# Designing a minibinder against the cell filamentation protein Fic

This site on Fic, a cell filamentation protein from Pseudomonadota, poses a problem of mixed chemistry. Aliphatic and aromatic side chains from helices, strands and loops lie among threonines, charged groups and exposed backbone. A binder has to cover nonpolar surface while leaving polar groups either a partner or access to water.

The target sequence, which may be one domain of the protein: MVRATGETAQWTLGKITAVRELVEHTAAYVRRVAPKQYSRELIDLIFVQPYCRIENVVEAGIAKRQTASTYLHTLVNAGVLREKPIGLNKLFLNSRFLTVLTQESNQFKKFGAVANVRARRGK

The starting design, a 72-residue minibinder: SMEELFKRLVQPYINAAKTEMEFFPKGSKNYKSLESILADFTDLHDNGEKYSEEEKHRILMDRVHELAEIMQ

Structure prediction before any mutation:
């Protein structure tokens, strides 16, 4: 069935598109709310997989250990990541990314989605 | 290409399975299941050309369901 083959390609493209949209939405948000900690490399890193750790940031050459920890905790405080313990260490979960990866839906919750009323009155 | 896009899609699942294995003792049921899941994701990523598009999607989604159950 031709539609079955086209549906598989559509599914792959749909997931990739949703992830790309989430990356750009996350990047725009972090650049706005945490410009000192923002870099494209950091954003790309937290989308390598839904779990990230301090060593991933260090191994990527983005920052040394102390600064890498500050970056990831800044993203936790901003609501981008959630901190999870694993043994004596910590993981940083990109929950929107995990949802897109594991659920049928390609929808994700926007950052700052409720600002539409108050942002329009920005005086 | 579609093959490059599929590899890009599979990579985060590979990375997630590797990380999830750290939650379980070696030799446990879930650890062994995750080894099998990781092997299939890796095969799809590296050797995807030997599969039809329908086979790639079916295998990926079956193993993603299993991974999601373990992650619960």
């Amino acid at each position: 069935m031709v539609r079955a083959t086209g549906e598989t390609a559509q599914w792959t493209l749909g997931k990739i598109t949703a992830v790309r949209e989430l990356v750009e939405h996350t990047a725009a948000y972090v650049r706005r709310v945490a410009p000192k900690q923002y870099s494209r490399e950091l954003i790309d890193l937290i989308f390598v997989q839904p779990y990230c750790r301090i060593e991933n940031v260090v191994e990527a050459g983005i920052a040394k250990r102390q600064t890498a920890s500050t970056y990831l905790h800044t993203l936790v405080n901003a609501g981008v990541l959630r901190e999870k313990p694993i043994g004596l260490n910590k993981l940083f979960l990109n929950s929107r990314f995990l949802t897109v990866l594991t659920q049928e839906s390609n929808q994700f919750k926007k950052f700052g989605a409720v600002a539409n009323v108050r942002a329009r009155r920005g005086k | 290409s579609m093959e490059e896009l599929f590899k890009r899609l599979v990579q985060p699942y590979i990375n997630a399975a590797k990380t999830e294995m750290e939650f379980f003792p070696k030799g446990s049921k879930n650890y062994k299941s995750l080894e099998s899941i990781l092997a299939d994701f890796t095969d799809l990523h590296d050797n995807g050309e030997k599969y039809s598009e329908e086979e790639k999607h079916r295998i990926l989604m079956d193993r993603v369901h299993e991974l999601a159950e373990i992650m619960q």

All structures and outcomes here are computed, so they are plausible predictions that no measurement has confirmed. The binder meets the target with helices 1 and 3. Each variant makes one swap in the working design, meaning the best design so far, and is compared with it.

Variant 1. Glu20Asp, in binder helix 1, scores far below the working design and is dropped. The glutamate only grazes target Tyr51, whereas the shorter aspartate lies against it and forms a hydrogen bond. That looks like a gain, so the contacts do not explain the result.

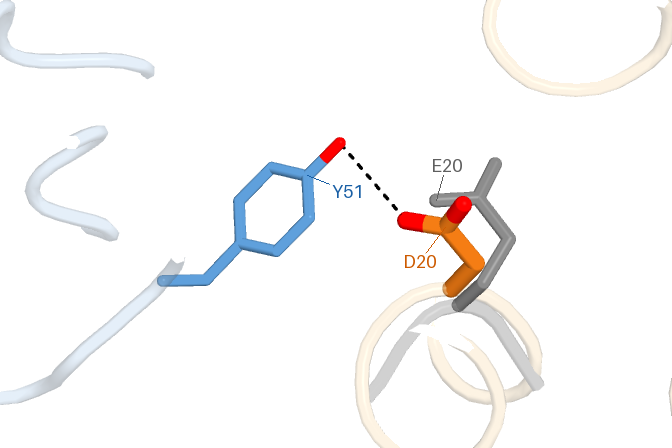
Glu20Asp beside target Tyr51, with the old side chain in gray, the new one in orange and the target in blue. In every panel, a dashed line is a polar contact in that particular model; the text goes by what most predictions agree on, which may be fewer bonds.

Variant 2. With Phe6Ala in helix 1, the design is expected to be a weaker binder, and phenylalanine stays. Both side chains make only glancing contact with target Thr12. Binder Arg8 also ceases to sit near target Arg20, which should if anything ease repulsion. The ring may instead matter for the binder's own packing.

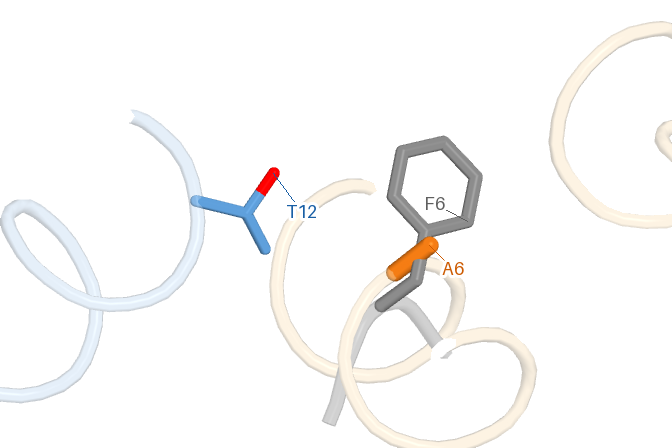
Phe6Ala shown with target Thr12.

Variant 3. Glu20Arg scores far below the working design and is set aside. Like glutamate, arginine brushes target Tyr51, and it also just reaches target Ile86. These light contacts do not account for so large a drop, though reversing the charge in the region of target Arg53 could contribute.

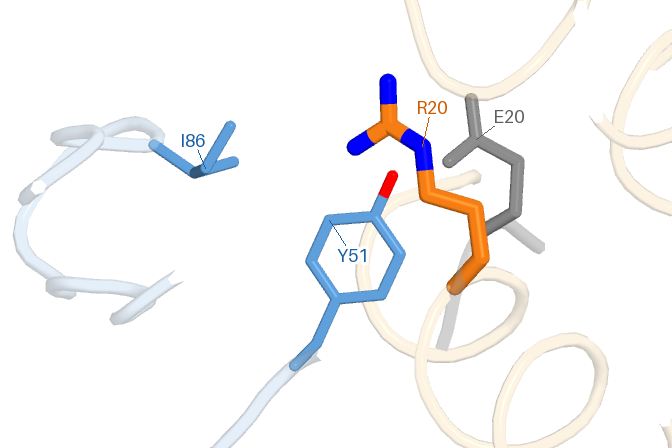
Glu20Arg near target Tyr51 and Ile86.

Variant 4. Leu9Asn, in helix 1, scores below the working design, so leucine is retained. Leucine nestles among target Trp11, Thr12, Lys15 and Ile16, while asparagine keeps only the first two. Binder Met2 also shifts from target Thr12 to Leu13. A small polar amide is probably a poor match for the isoleucine and the hydrocarbon stem of the lysine.

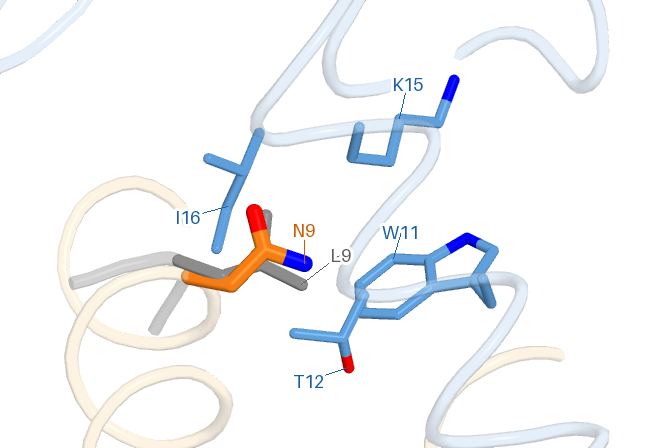
Leu9Asn among target Trp11, Thr12, Lys15 and Ile16.

Variant 5. Ala16Leu, in helix 1, is expected to give a much stronger binder, and this variant becomes the working design. Alanine rests on target Pro50 alone, but leucine also reaches target Tyr51 and Leu98. It probably fills a nonpolar space between the target's loop and helix. Elsewhere, binder Glu22 gains contact with target Ile86, and binder Asn15 loses its hydrogen bond to the backbone of target Val48.

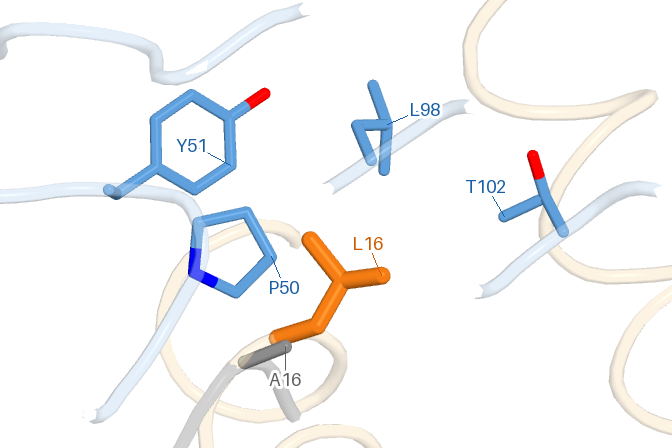
Ala16Leu with target Pro50, Tyr51, Leu98 and Thr102.

Variant 6. Thr19Trp, a turn further along helix 1, scores far below the working design and is discarded. Threonine lies against target Tyr51 and Leu91, and tryptophan adds target Gln49, Cys52 and Arg53. However, binder Leu16 loses target Leu98, and binder Glu22 loses target Ile86. The bulky indole seems to win its own contacts by disturbing those of its neighbours.

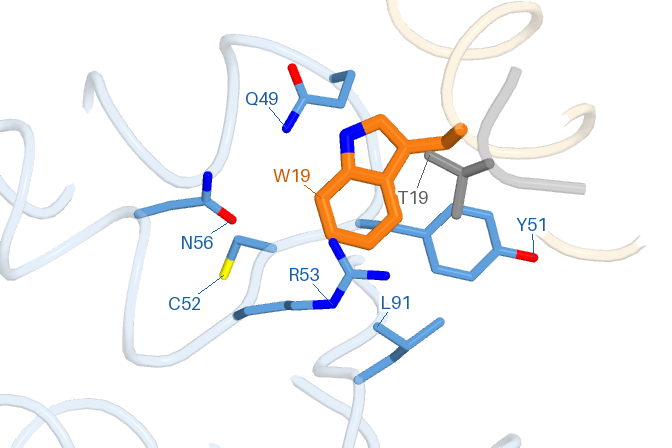
Thr19Trp among target Gln49, Tyr51, Cys52, Arg53, Asn56 and Leu91.

Variant 7. Leu5His, early in helix 1, scores about level with the working design and is not kept. Leucine contacts target Ile16. Histidine retains that contact and adds target Leu13, which binder Met2 now meets too. Extra contact at this end of the helix appears to be worth little.

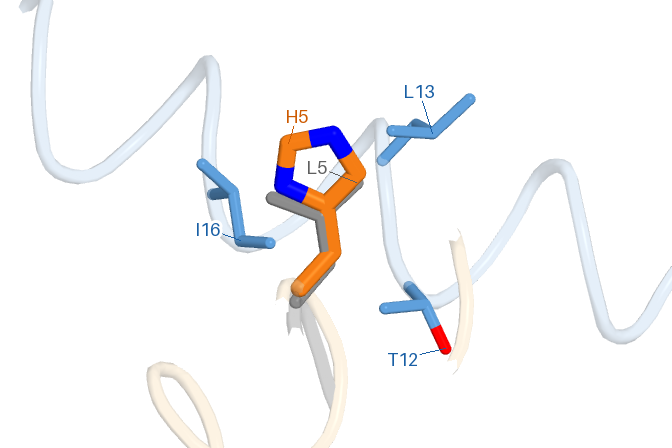
Leu5His near target Thr12, Leu13 and Ile16.

Variant 8. In helix 3, His57Gln leaves predicted binding essentially unchanged, and histidine stays. Histidine both leans on target Trp11 and hydrogen-bonds to it, while glutamate keeps the contact without the bond. This suggests that the bond adds little, perhaps because water can replace it.

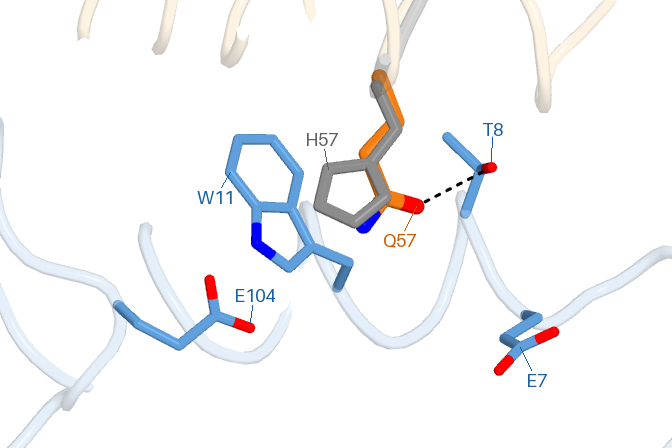
His57Gln with target Glu7, Thr8, Trp11 and Glu104.

Variant 9. The Leu16His variant is expected to be a much weaker binder, so leucine remains. Histidine meets the same target residues, Pro50, Tyr51 and Leu98, but its flat, polar ring is probably costly to bury there. Contacts also lapse between binder Thr19 and target Leu91, binder Glu22 and target Ile86, and binder Met71 and target Tyr51. Filling this space apparently helps only with a suitable shape and chemistry.

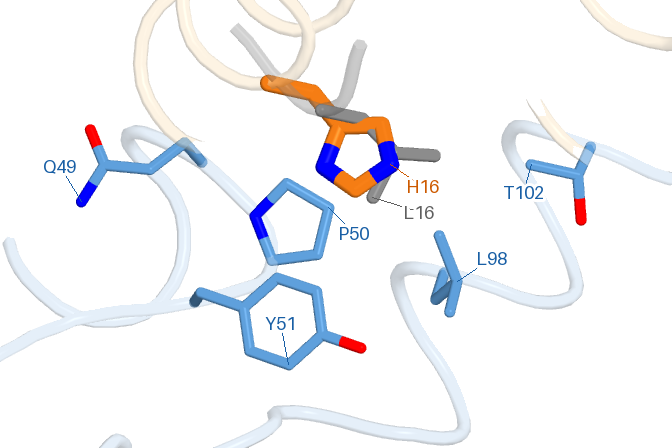
Leu16His among target Gln49, Pro50, Tyr51, Leu98 and Thr102.

Variant 10. Met61Arg, in helix 3, scores above the working design and is carried forward. Methionine contacts target Trp11 and Glu104, while arginine keeps only Trp11, and the binder settles differently. Binder Pro12 gains target Pro50, binder Glu20 closes onto target Tyr51, and binder Asn15 recovers its hydrogen bond to the backbone of target Val48. In exchange, binder Met2 leaves target Ala9 and Thr12, and binder Leu9 leaves target Trp11. Arginine can lie favorably against an indole, but the benefit may come from the closer fit of helix 1 to the target's loop.

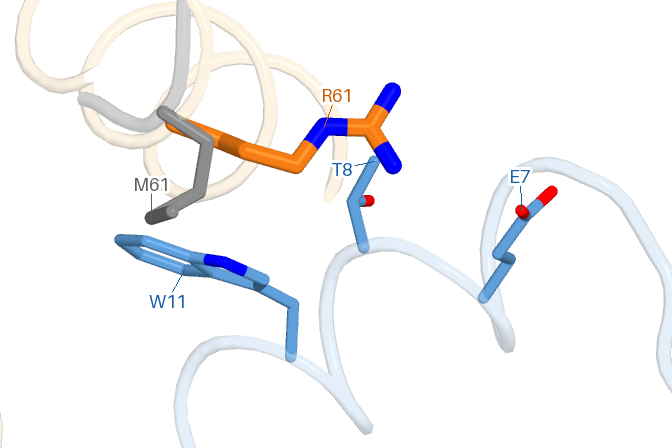
Met61Arg near target Glu7, Thr8 and Trp11, with the old binder laid onto the new pose.

Variant 11. Pro12Met, in helix 1, scores on a par with the working design, which keeps its proline. Both residues touch target Phe97, but methionine trades target Pro50 for Val19. Binder Leu5 gains target Ile16, while binder Thr19 and Glu20 lose their packing against target Leu91 and Tyr51, respectively. The gains and losses plausibly cancel.

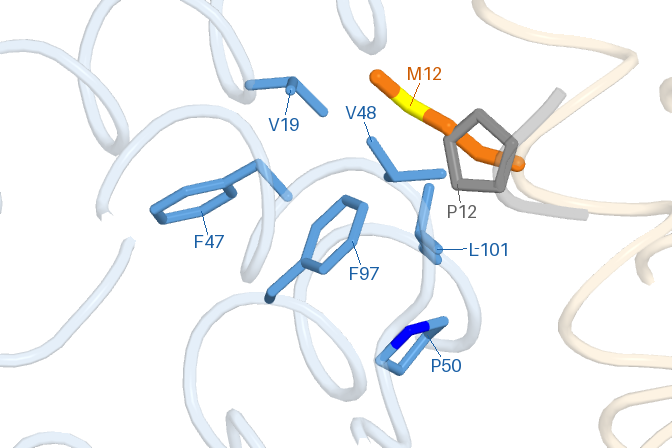
Pro12Met among target Val19, Phe47, Val48, Pro50, Phe97 and Leu101.

Variant 12. Glu54Asp, in helix 3, makes no clear difference to predicted binding and is not adopted. Either acid merely skims target Thr8, so shortening the side chain probably costs little. Binder Arg58 comes into contact with the same threonine, without evident benefit.

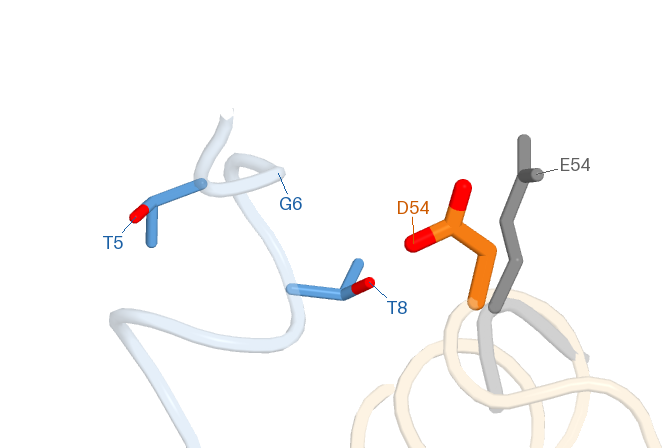
Glu54Asp beside target Thr5, Gly6 and Thr8.

Variant 13. Glu54Leu also scores about even with the working design, and glutamate stays. Leucine removes the charge but remains at the fringe of target Thr8, and no other contacts change. A hydrophobic side chain presumably earns nothing where it has so little surface to cover.

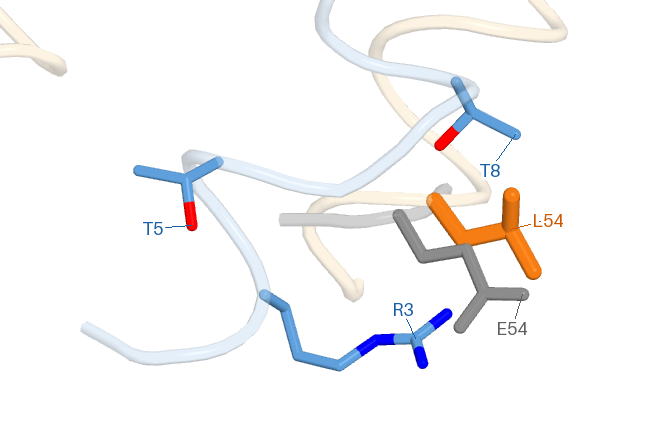
Glu54Leu beside target Arg3, Thr5 and Thr8.

Variant 14. The Glu20Gln variant is expected to bind about as well as the working design and is not taken forward. In the current pose, glutamate rests against target Tyr51 and hydrogen-bonds to it, whereas glutamine hardly reaches it. Binder Thr19 also loses target Leu91, and binder Phe23 loses target Tyr51. Neither the charge nor the bond seems essential. Size may matter more, given the aspartate and arginine results, although those come from an earlier working design.

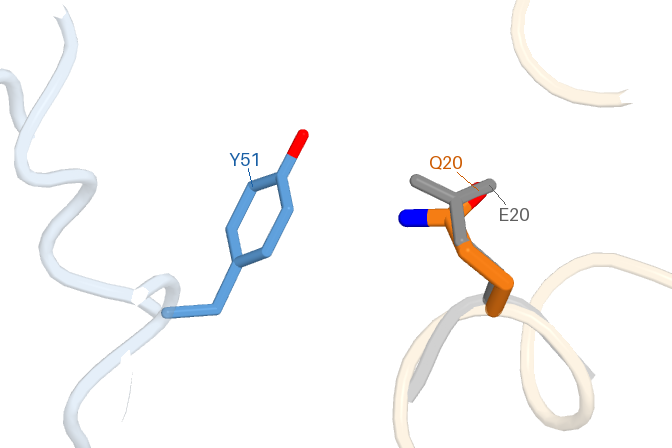
Glu20Gln shown with target Tyr51.

Variant 15. Glu22Gln, in helix 1, scores much the same as the working design, so glutamate remains. Its salt bridge with target Arg53 becomes a hydrogen bond, and its contact with target Ile86 disappears. Binder Leu5 gains target Ile16 as binder Thr19 loses target Leu91. A neutral polar partner appears to serve the arginine adequately.

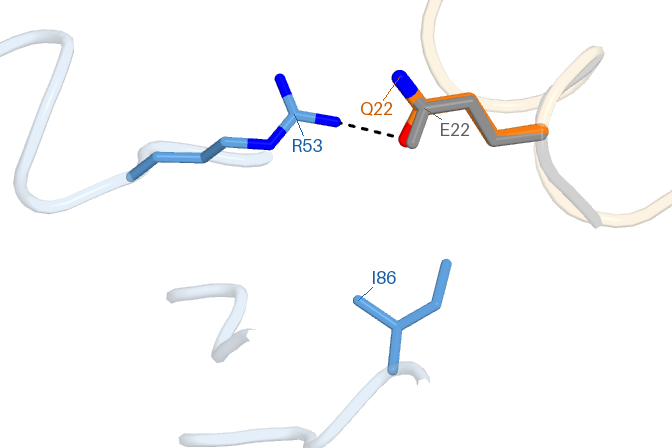
Glu22Gln with target Arg53 and Ile86.

Variant 16. With Leu5Trp, predicted binding holds steady, and the swap is not kept. Leucine now only brushes target Ile16, while tryptophan lies against both that residue and target Arg20. As with histidine here, broader contact brings no clear advantage, which suggests a peripheral position.

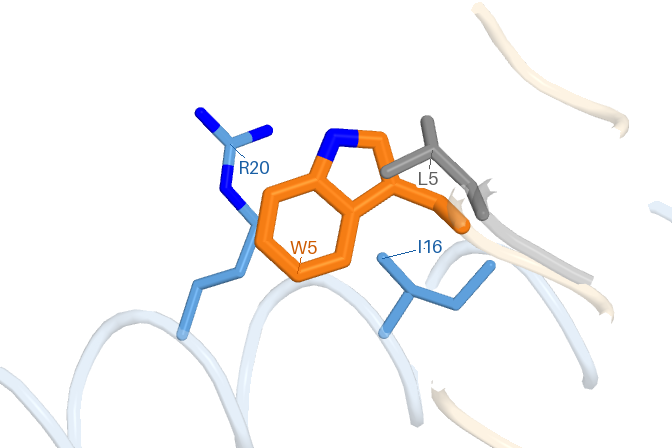
Leu5Trp near target Ile16 and Arg20.

Variant 17. His57Asn scores neither clearly above nor below the working design, and histidine is retained. In this pose histidine contacts target Thr8, Ala9 and Thr12, with a hydrogen bond to Thr12. Asparagine gives up only the alanine contact, so a smaller polar group seems able to do the same job.

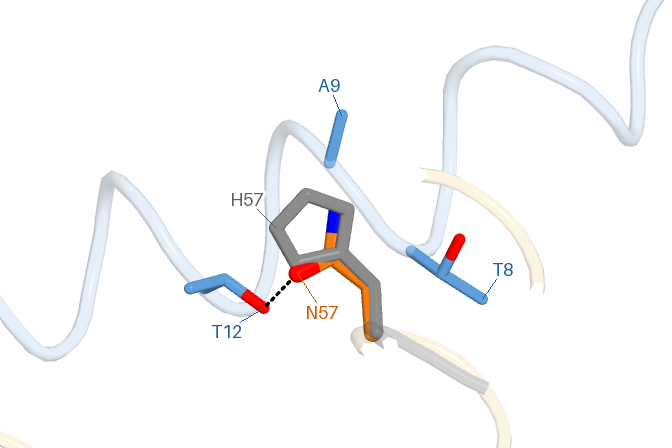
His57Asn with target Thr8, Ala9 and Thr12.

Variant 18. Asn15Phe, in helix 1, is expected to leave binding about the same and is not adopted. Asparagine touches target Gln49 and hydrogen-bonds to the backbone of target Val48. Phenylalanine cannot make that bond but lies against both residues, and the added packing may compensate.

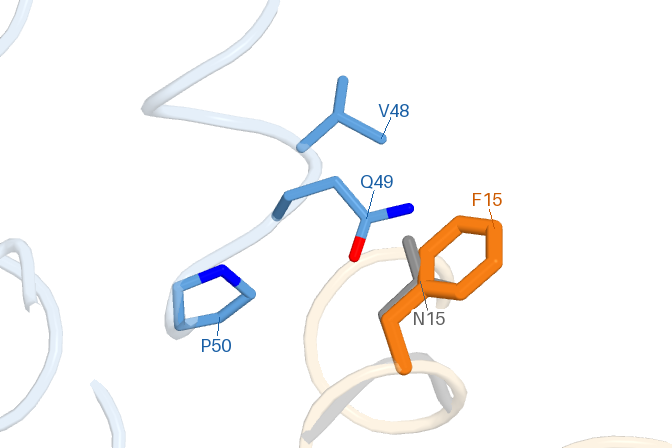
Asn15Phe beside target Val48, Gln49 and Pro50.

The best design overall is variant 10, which carries Ala16Leu and Met61Arg. It scores far above the starting design, and its interface is predicted with confidence.

Its sequence: SMEELFKRLVQPYINLAKTEMEFFPKGSKNYKSLESILADFTDLHDNGEKYSEEEKHRILRDRVHELAEIMQ

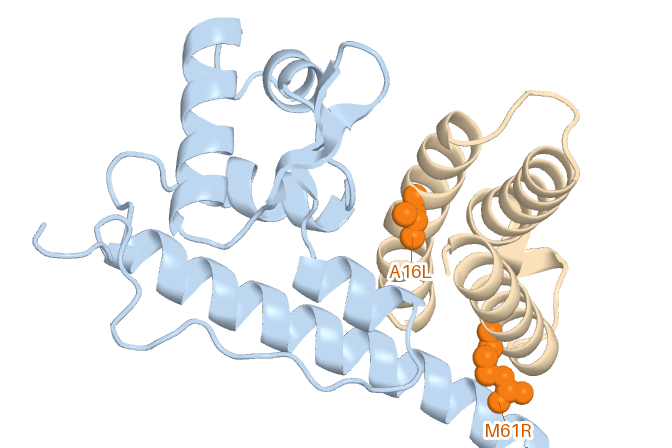
The whole final complex, with the target in pale blue, the binder in pale orange and the side chains changed by Ala16Leu and Met61Arg as orange spheres.

The predictions favor a binder whose helix 1 brings well-fitted nonpolar side chains to the target. The clearest preference is at binder position 16, where leucine against target Tyr51 and Leu98 does far better than small alanine or polar histidine. Binder Leu9, on target Lys15 and Ile16, is preferred to asparagine, and binder Phe6 to alanine. Compact binder Thr19 suits target Tyr51 and Leu91, while binder position 20 accepts glutamate or the similarly sized glutamine. On helix 3, binder Arg61 is favored over methionine beside target Trp11.

The modelled interface also rests on positions that no variant tests. Binder Tyr13 hydrogen-bonds to the backbone of target Leu101, binder Phe23 covers target Tyr51, Lys84, Ile86 and Leu91, and binder Leu60 and Val64 meet target Trp11. Binder positions 5, 12, 15, 22, 54 and 57 tolerate the swaps tried, without gain. The predictions argue against polar side chains at binder positions 9 and 16, loss of the ring at 6, a bulky ring at 19, and aspartate or arginine at 20, even when such a swap adds contacts of its own.